A binder for this site on a helix-turn-helix domain-containing protein from Bacillales faces a problem of mixed chemistry. Aliphatic side chains lie among charged and polar ones, across helices, strands and loops. Covering the oily groups releases water, but any polar group buried along with them needs a new partner.

Target sequence: MSDSYIRAGHTRSGFSMMYHEIFDLYHPYIGDTATLIYLYLLRSRNNEAGHRDLGKAWRGRRGMAEKFRVSYSTLKVIDEVLQVVGLIRIETKPSGRGRDKIIYIVNDPLDRYAFREIEPHIIEGLARVYRSDPRAKSVLGKEKLNEIADRDV

The starting binder is a nanobody with no reliably predicted position on the target: ELQLVESGGGLVQAGGSLTVSCAASGDTFRVYVMGWSRQAPGKERELVAEIYIFGDTSYADTVKGRFTISRDNAKNTLYLQMNSLKPEDTAMYYCAARLYFQPPDGGRHWGQGTQVTVSG

The predicted pose of the binder on its target:
Amino acid sequence: MSDSYIRAGHTRSGFSMMYHEIFDLYHPYIGDTATLIYLYLLRSRNNEAGHRDLGKAWRGRRGMAEKFRVSYSTLKVIDEVLQVVGLIRIETKPSGRGRDKIIYIVNDPLDRYAFREIEPHIIEGLARVYRSDPRAKSVLGKEKLNEIADRDV
Amino acid sequence: ELQLVESGGGLVQAGGSLTVSCAASGDTFRVYVMGWSRQAPGKERELVAEIYIFGDTSYADTVKGRFTISRDNAKNTLYLQMNSLKPEDTAMYYCAARLYFQPPDGGRHWGQGTQVTVSG
Repeated sequence: MSDSYIRAGHTRSGFSMMYHEIFDLYHPYIGDTATLIYLYLLRSRNNEAGHRDLGKAWRGRRGMAEKFRVSYSTLKVIDEVLQVVGLIRIETKPSGRGRDKIIYIVNDPLDRYAFREIEPHIIEGLARVYRSDPRAKSVLGKEKLNEIADRDV
Repeated sequence: ELQLVESGGGLVQAGGSLTVSCAASGDTFRVYVMGWSRQAPGKERELVAEIYIFGDTSYADTVKGRFTISRDNAKNTLYLQMNSLKPEDTAMYYCAARLYFQPPDGGRHWGQGTQVTVSG
């Protein structure tokens, strides 16, 4: 049986590179939809050095839910999961129109060494999400779900 | 389990500079959001600065532009560089830590503090 191979095809501008750790280390914990949402936020992030909004992404909740075909309650769980693993932080700003604005602070993933050091704490944090919201079971990565679910009270 | 020990406090003239440090031990330092809080006599404890695990920072308005928080994960040490000191900066300065995956109002570990006194 031969192995599969990947090689470069035709390349263009208007692309983003992604860190290998996103799929290698994080995806087993956060699952498919959370990974896609994180990549979407990362694509949307301001990366201009010196800009006041450096590292921020701004996206409407309704648009996110519609794009990824998830309920608002599922999106809330995804936000919690992404924050627990340290890929995002969420800020709310008061709006003069009654509804707070959501600002995503979007972090790069940890490298492998740093991830290994914090992985037990990641599992503990995800276990708390798992126990606090029944939707977490369907959101979390299947590969690590049992390990998360088995982490103590 | 995380233990925090502050140092570097002392007496400084107004307009002067001082660096305080916090040495951490007993757990994995890099998974903690680290911060400095201060408490003047008769006042409530005030959050001064925080530094997150990826290095992004936040500051209280009263110190913004004058104070700089930094961390050295290899040495398990947190720093606060204080410039342009004013008498109202006089306080006991406490090192604080919370696990990065806990909400901001979750439990914090605190050191015992280091006194900074700004005269003049």

Numbering runs sequentially along each chain and follows no antibody scheme. All structures and effects on binding are computed, not measured, and reflect how a structure prediction model judges the interface. Each round mutates the template, the best design so far.

## Round 1: Polar groups in CDR3

F101Y and P103T each bring a hydroxyl into CDR3, whose starting contacts are unknown. If they are introduced, binding is predicted to improve, and the variant becomes the template.

The binder now takes a defined position. Its Y101 rests on target V84 and G125 and hydrogen-bonds to R128, while T103 finds no lasting partner. The tyrosine may anchor the loop, though removing a rigid proline could also help.

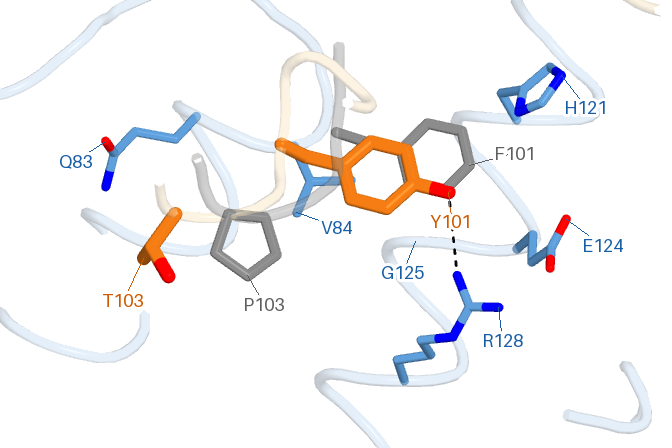
F101Y and P103T, with old side chains gray, new ones orange, and target residues including V84, G125 and R128 blue. In every panel, a dashed line is a polar contact in that particular model; only those that persist from model to model count as bonds in the text.

## Round 2: Two histidines and a tryptophan

V31H replaces a valine lying against target I118 and H121, and D56H an aspartate paired with target R89. Y100W replaces a tyrosine that covers target V84, V85 and G86 and hydrogen-bonds to the V84 backbone. Together they sharply lower predicted affinity, and the template stands.

The binder can no longer be placed reliably. Crowding or the loss of either polar link could be responsible.

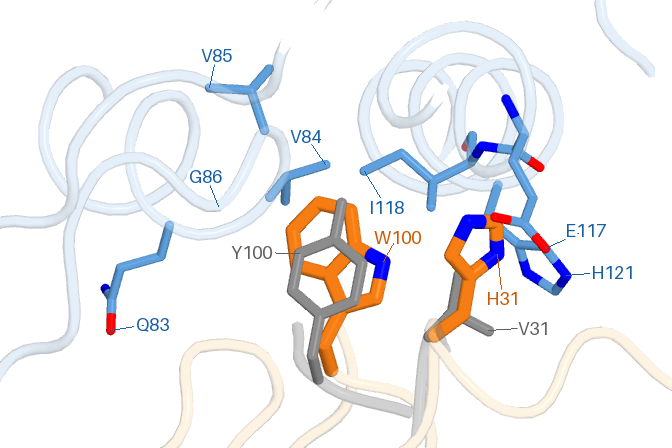
Y100W and V31H, overlaid on the template's pose, beside target V84, I118 and H121.

## Round 3: Relocating a tyrosine

D27S shortens a side chain hydrogen-bonded to target H121, V31Y enlarges one beside target I118 and H121, and Y100L removes the ring over target V84. This yields a binder expected to grip less firmly than the template, and it is dropped.

No dependable arrangement emerges. Leucine cannot supply tyrosine's hydrogen bond, but any of the mutations may contribute.

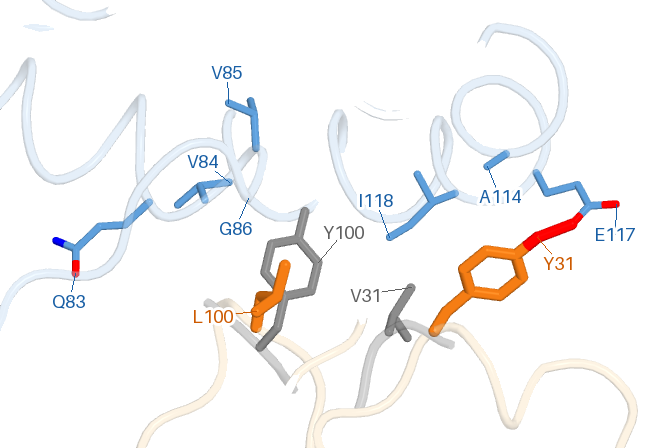
Y100L and V31Y with target V84, G86, E117 and I118.

## Round 4: Moving a positive charge

R30L alters a contact with target I118, F54K puts a charge where a ring meets target N107 and L110, and Y101F removes the hydroxyl near target R128. In this model, they appear to leave the binder far worse at binding, and none is kept.

Its position becomes uncertain. Lysine may be costly to desolvate beside a leucine, although that effect is not isolated.

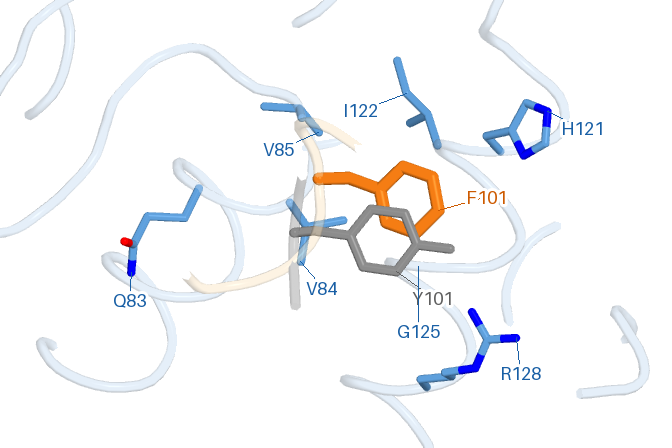
Y101F with target V84, H121, G125 and R128.

## Round 5: Alanine at position 31

V31A trims the CDR1 side chain facing target I118 and H121 to a methyl group. Introducing it is predicted to raise binding greatly, and it enters the template.

A31 keeps both partners. Binder R30 now also reaches target A114, and binder Y100 reaches I118, although Y101 gives up its hydrogen bond to target R128. The smaller residue probably lets neighbouring groups settle closer to the helical surface, which would fit the setbacks involving histidine and tyrosine here.

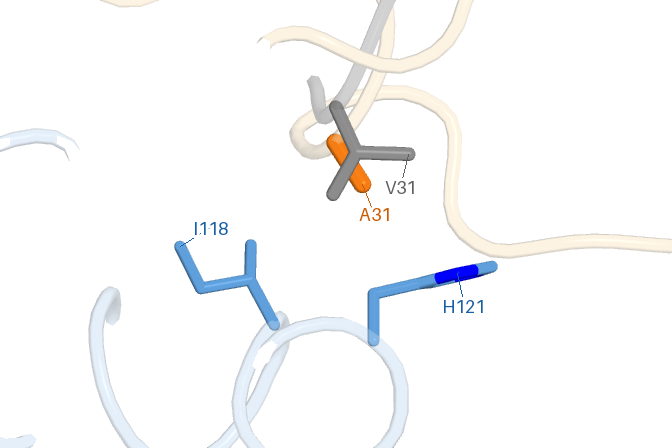
V31A with target I118 and H121.

## Round 6: The CDR3 tyrosine hydroxyls

Y100F removes the hydroxyl from the tyrosine bonded to the target's V84 backbone. Y101F does the same to the ring on target V84, H121 and G125. If both are introduced, binding is expected to weaken, so the tyrosines stay.

Both rings remain engaged: F100 trades target G86 for H121 and I122, and F101 adds target E124 and R128. The backbone hydrogen bond is gone, however, and the new packing apparently does not repay it.

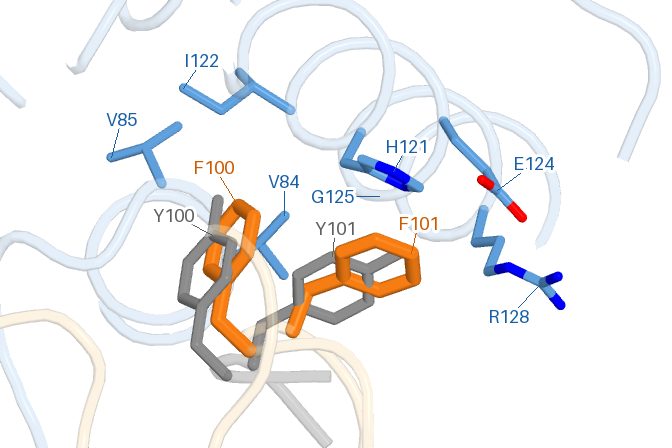
Y100F and Y101F with target V84, H121, I122 and G125.

## Round 7: Positions 33, 53 and 54

V33S and I53L change residues with no persistent target contact, while F54G removes the ring lying on target N107 and L110. The combination raises predicted affinity and is carried forward.

L53 now sits against target G86 and I118, G54 only grazes N107, and S33 has no regular partner. Removing the ring may give leucine room to reach the surface, but the credit cannot be divided.

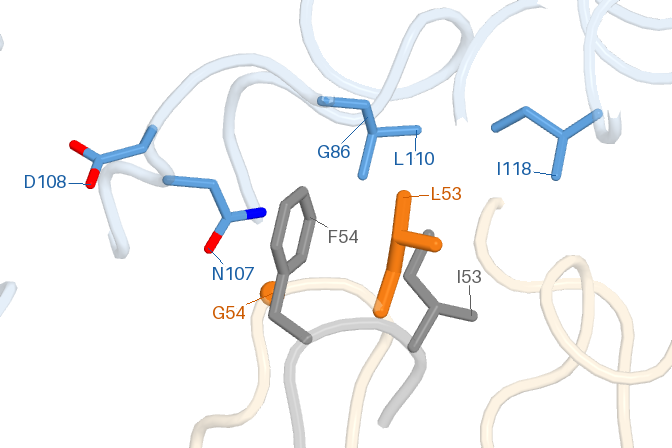
F54G and I53L with target G86, N107, L110 and I118.

## Round 8: Shifting a ring along CDR2

Y52I replaces the ring resting on target R89, and G54F returns phenylalanine to a position just brushing target N107. The resulting binder is modelled to grip far less firmly, and the template is retained.

F54 regains target N107 and L110, and binder R30 and L53 pick up E117 and L110, respectively. Yet I52 disengages, L53 leaves target G86, and D56 loses its salt bridge to R89. The contacts around R89 and G86 seem to outweigh those gained.

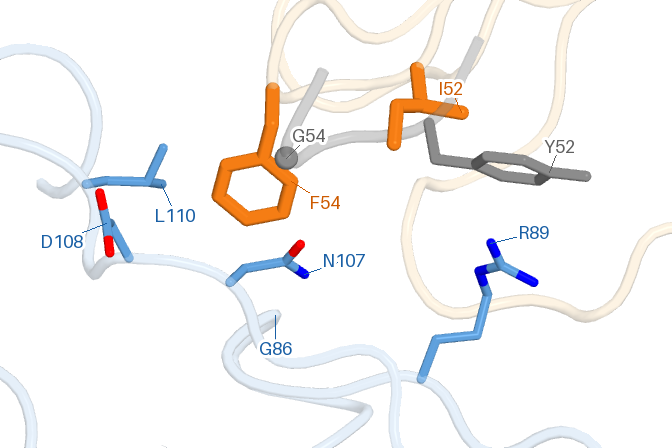
G54F and Y52I with target G86, R89, N107 and L110.

## Round 9: Phenylalanine and glycine in CDR3

Y101F alters the ring on target V84, H121 and G125, and P104G replaces a proline with no settled contact. In this model, the binder appears about as good at binding as before, and the template is unchanged.

F101 keeps the same partners, suggesting that the ring does most of the work here. That points to position 100 as the likelier source of the loss in round 6.

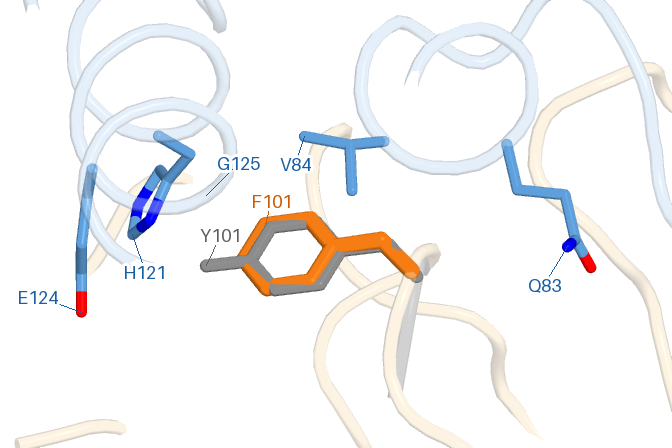
Y101F with target V84, H121 and G125.

## Round 10: Leucine at 27, tryptophan at 100

D27L and Y100W replace residues that hydrogen-bond to target H121 and the V84 backbone, respectively. Introducing them is predicted to lower binding severely, and neither is adopted.

L27 loses touch with the target, W100 merely skims target Q83 and V84, and binder L53 slips off G86. The larger indole probably cannot sit as tyrosine does, and leucine has no polar group to offer histidine.

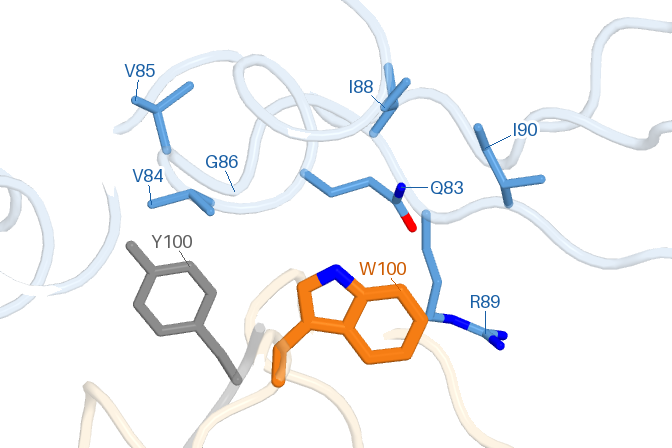
Y100W with target Q83, V84, V85 and G86.

## Round 11: Asparagine at position 28

T28N changes the CDR1 threonine that leans on target E117. If it is introduced, binding is expected to weaken greatly, so threonine stays.

This mutation alone leaves the binder without a trustworthy placement. Threonine's branched shape may help organize CDR1, but its modest contact does not explain so large an effect.

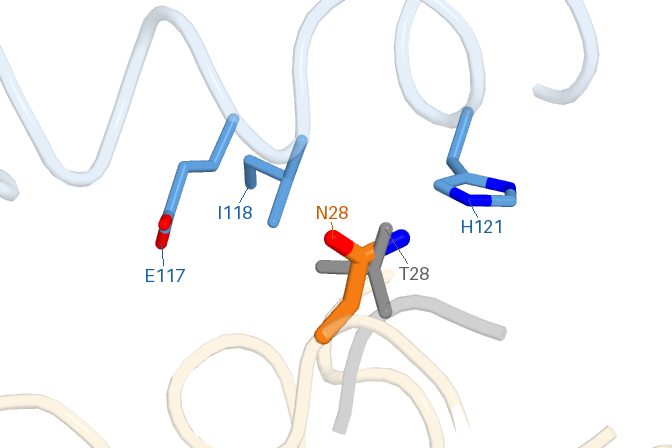
T28N with target E117, I118 and H121.

## Round 12: Less polarity at 30 and 101

R30L replaces an arginine that lies along target A114 and I118 and forms a salt bridge with E117. Y101F alters the ring on target V84, H121 and G125. The pair lowers computed affinity and is set aside.

L30 preserves the packing without the salt bridge, and F101 shifts to target E124, G125 and R128. Since Y101F is tolerated in round 9, the missing charge is the more plausible cause.

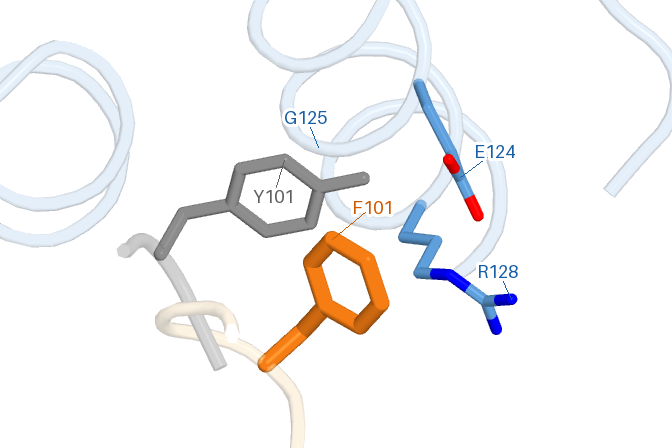
Y101F, with the template overlaid on the variant's pose, beside target E124, G125 and R128.

## Round 13: Methionine at position 100

Y100M substitutes a flexible chain for the tyrosine that spans target V84, V85, G86 and I118 and bonds to the V84 backbone. It yields a binder predicted to grip less firmly, and the template stands.

M100 makes only glancing contact with target Q83. Hydrophobicity alone seems insufficient where tyrosine offers both a flat face and a well-placed hydroxyl.

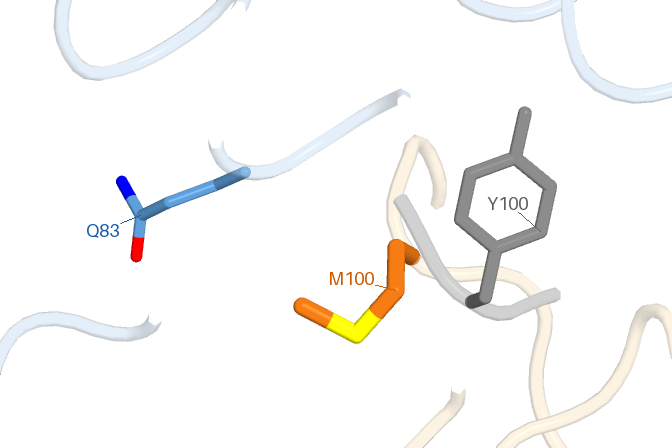
Y100M, with the template overlaid on the variant's pose, beside target Q83.

## Round 14: An amide and an imidazole

D27N neutralizes the partner of target H121, and L53H puts a polar ring where leucine meets target G86 and I118. In this model, they appear to leave the binder much worse at binding, and both are discarded.

No well-defined complex results. Histidine may suit the nonpolar patch poorly, or H121 may prefer a carboxylate; the two effects are not separated.

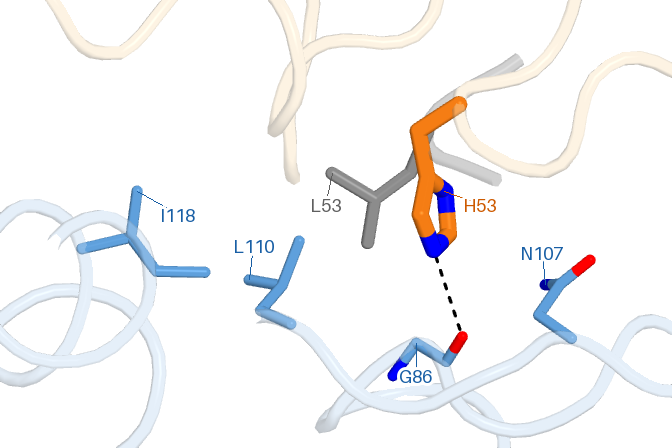
L53H with target G86, N107, L110 and I118.

## Round 15: Aspartate at position 52

Y52D exchanges the ring against target R89 for a negative charge. Introducing it is predicted to lower binding steeply, so tyrosine remains.

D52 does form a salt bridge with R89, but binder D56 loses its own, and L53 parts from target G86. One ion pair thus replaces another at the cost of packing. The same losses accompany Y52I in round 8, suggesting that the ring holds CDR2 in register.

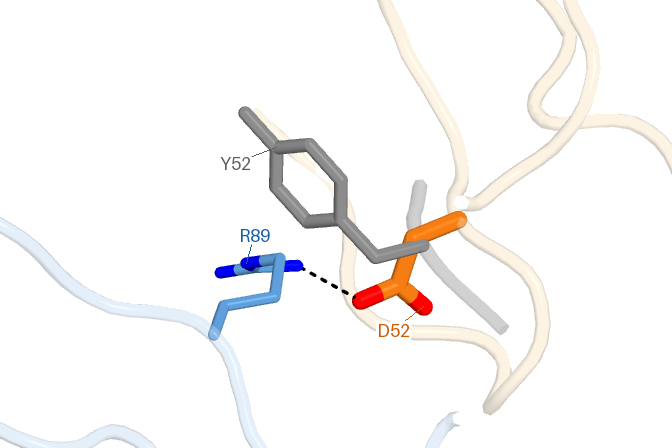
Y52D with target R89.

## Round 16: Aromatic rings at 31 and 100

A31Y enlarges the methyl group facing target I118 and H121, and Y100F alters the tyrosine bonded to the V84 backbone. If both are introduced, binding is expected to weaken drastically, and the template is kept.

The binder's placement is unresolved. Bulk at 31 probably obstructs close approach, compounding the loss of the hydroxyl.

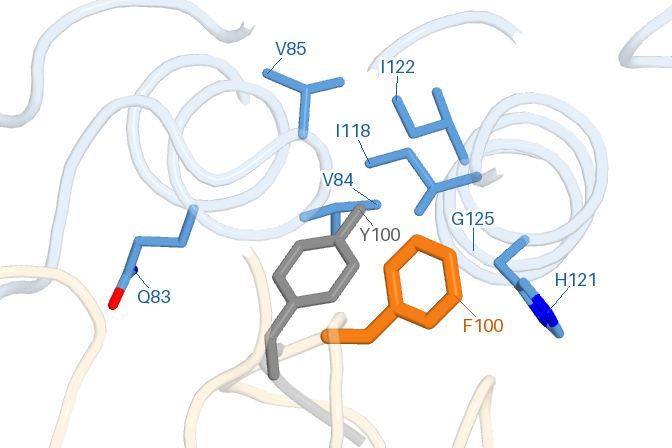
Y100F with target V84, V85, I118 and H121.

## Round 17: Proline and glycine in CDR3

P104N and G107F replace residues that have no sustained contact with the target. Together they raise predicted affinity and join the template.

N104 only brushes target I90, and binder F107 has no stable target partner. These contacts do not explain the gain, which may come from altered loop conformation.

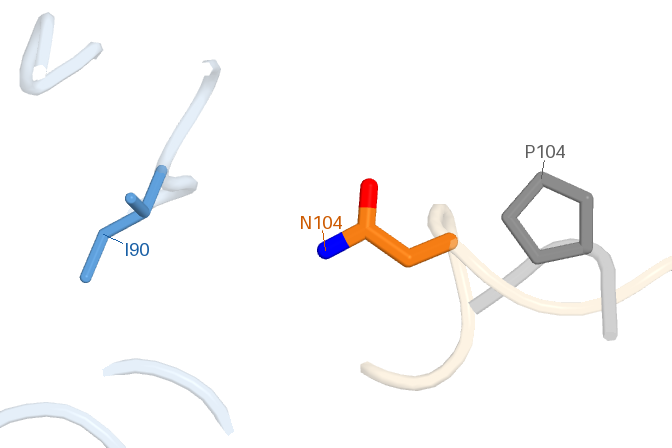
P104N, with the previous template overlaid on the variant's pose, beside target I90.

## The resulting design

The best design comes from round 17 and carries V31A, V33S, I53L, F54G, F101Y, P103T, P104N and G107F. Its interface is confidently modelled, and it is predicted to bind far better than the starting nanobody.

Final sequence: ELQLVESGGGLVQAGGSLTVSCAASGDTFRAYSMGWSRQAPGKERELVAEIYLGGDTSYADTVKGRFTISRDNAKNTLYLQMNSLKPEDTAMYYCAARLYYQTNDGFRHWGQGTQVTVSG

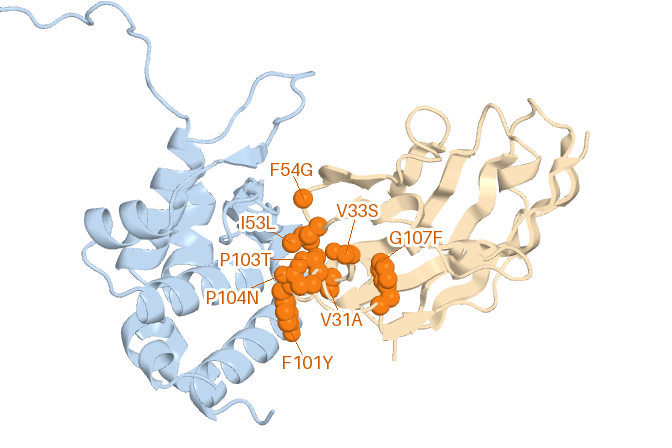
The final complex, with the target pale blue, the binder pale orange, and side chains that differ from the start as orange spheres.

## What the target wants

The predictions favor a close nonpolar fit over target V84, G86 and I118. On the binder, this calls for tyrosine at 100, whose ring covers the patch while it hydrogen-bonds to the V84 backbone, and a small residue at 31, where alanine gives the clearest single gain. Leucine at 53 extends the packing, with glycine beside it at 54. An aromatic ring at 101 covers target V84 and G125, and its hydroxyl appears dispensable in the later template. Binder L99 and T103 add contacts with target H121 and R89, respectively.

Around this core, the predictions favor matched partners: binder D27 for target H121, binder T28 and R30 for target E117, and binder Y52 and D56 for target R89, which seems to need a ring to lie against as well as a countercharge.

They disfavor bulk at 31, every tested replacement of Y100 or Y52, and asparagine at 28. Removing the charges at 27, 30 or 56, or putting histidine at 53 or lysine at 54, also looks unfavorable, though that evidence comes only from combined mutations.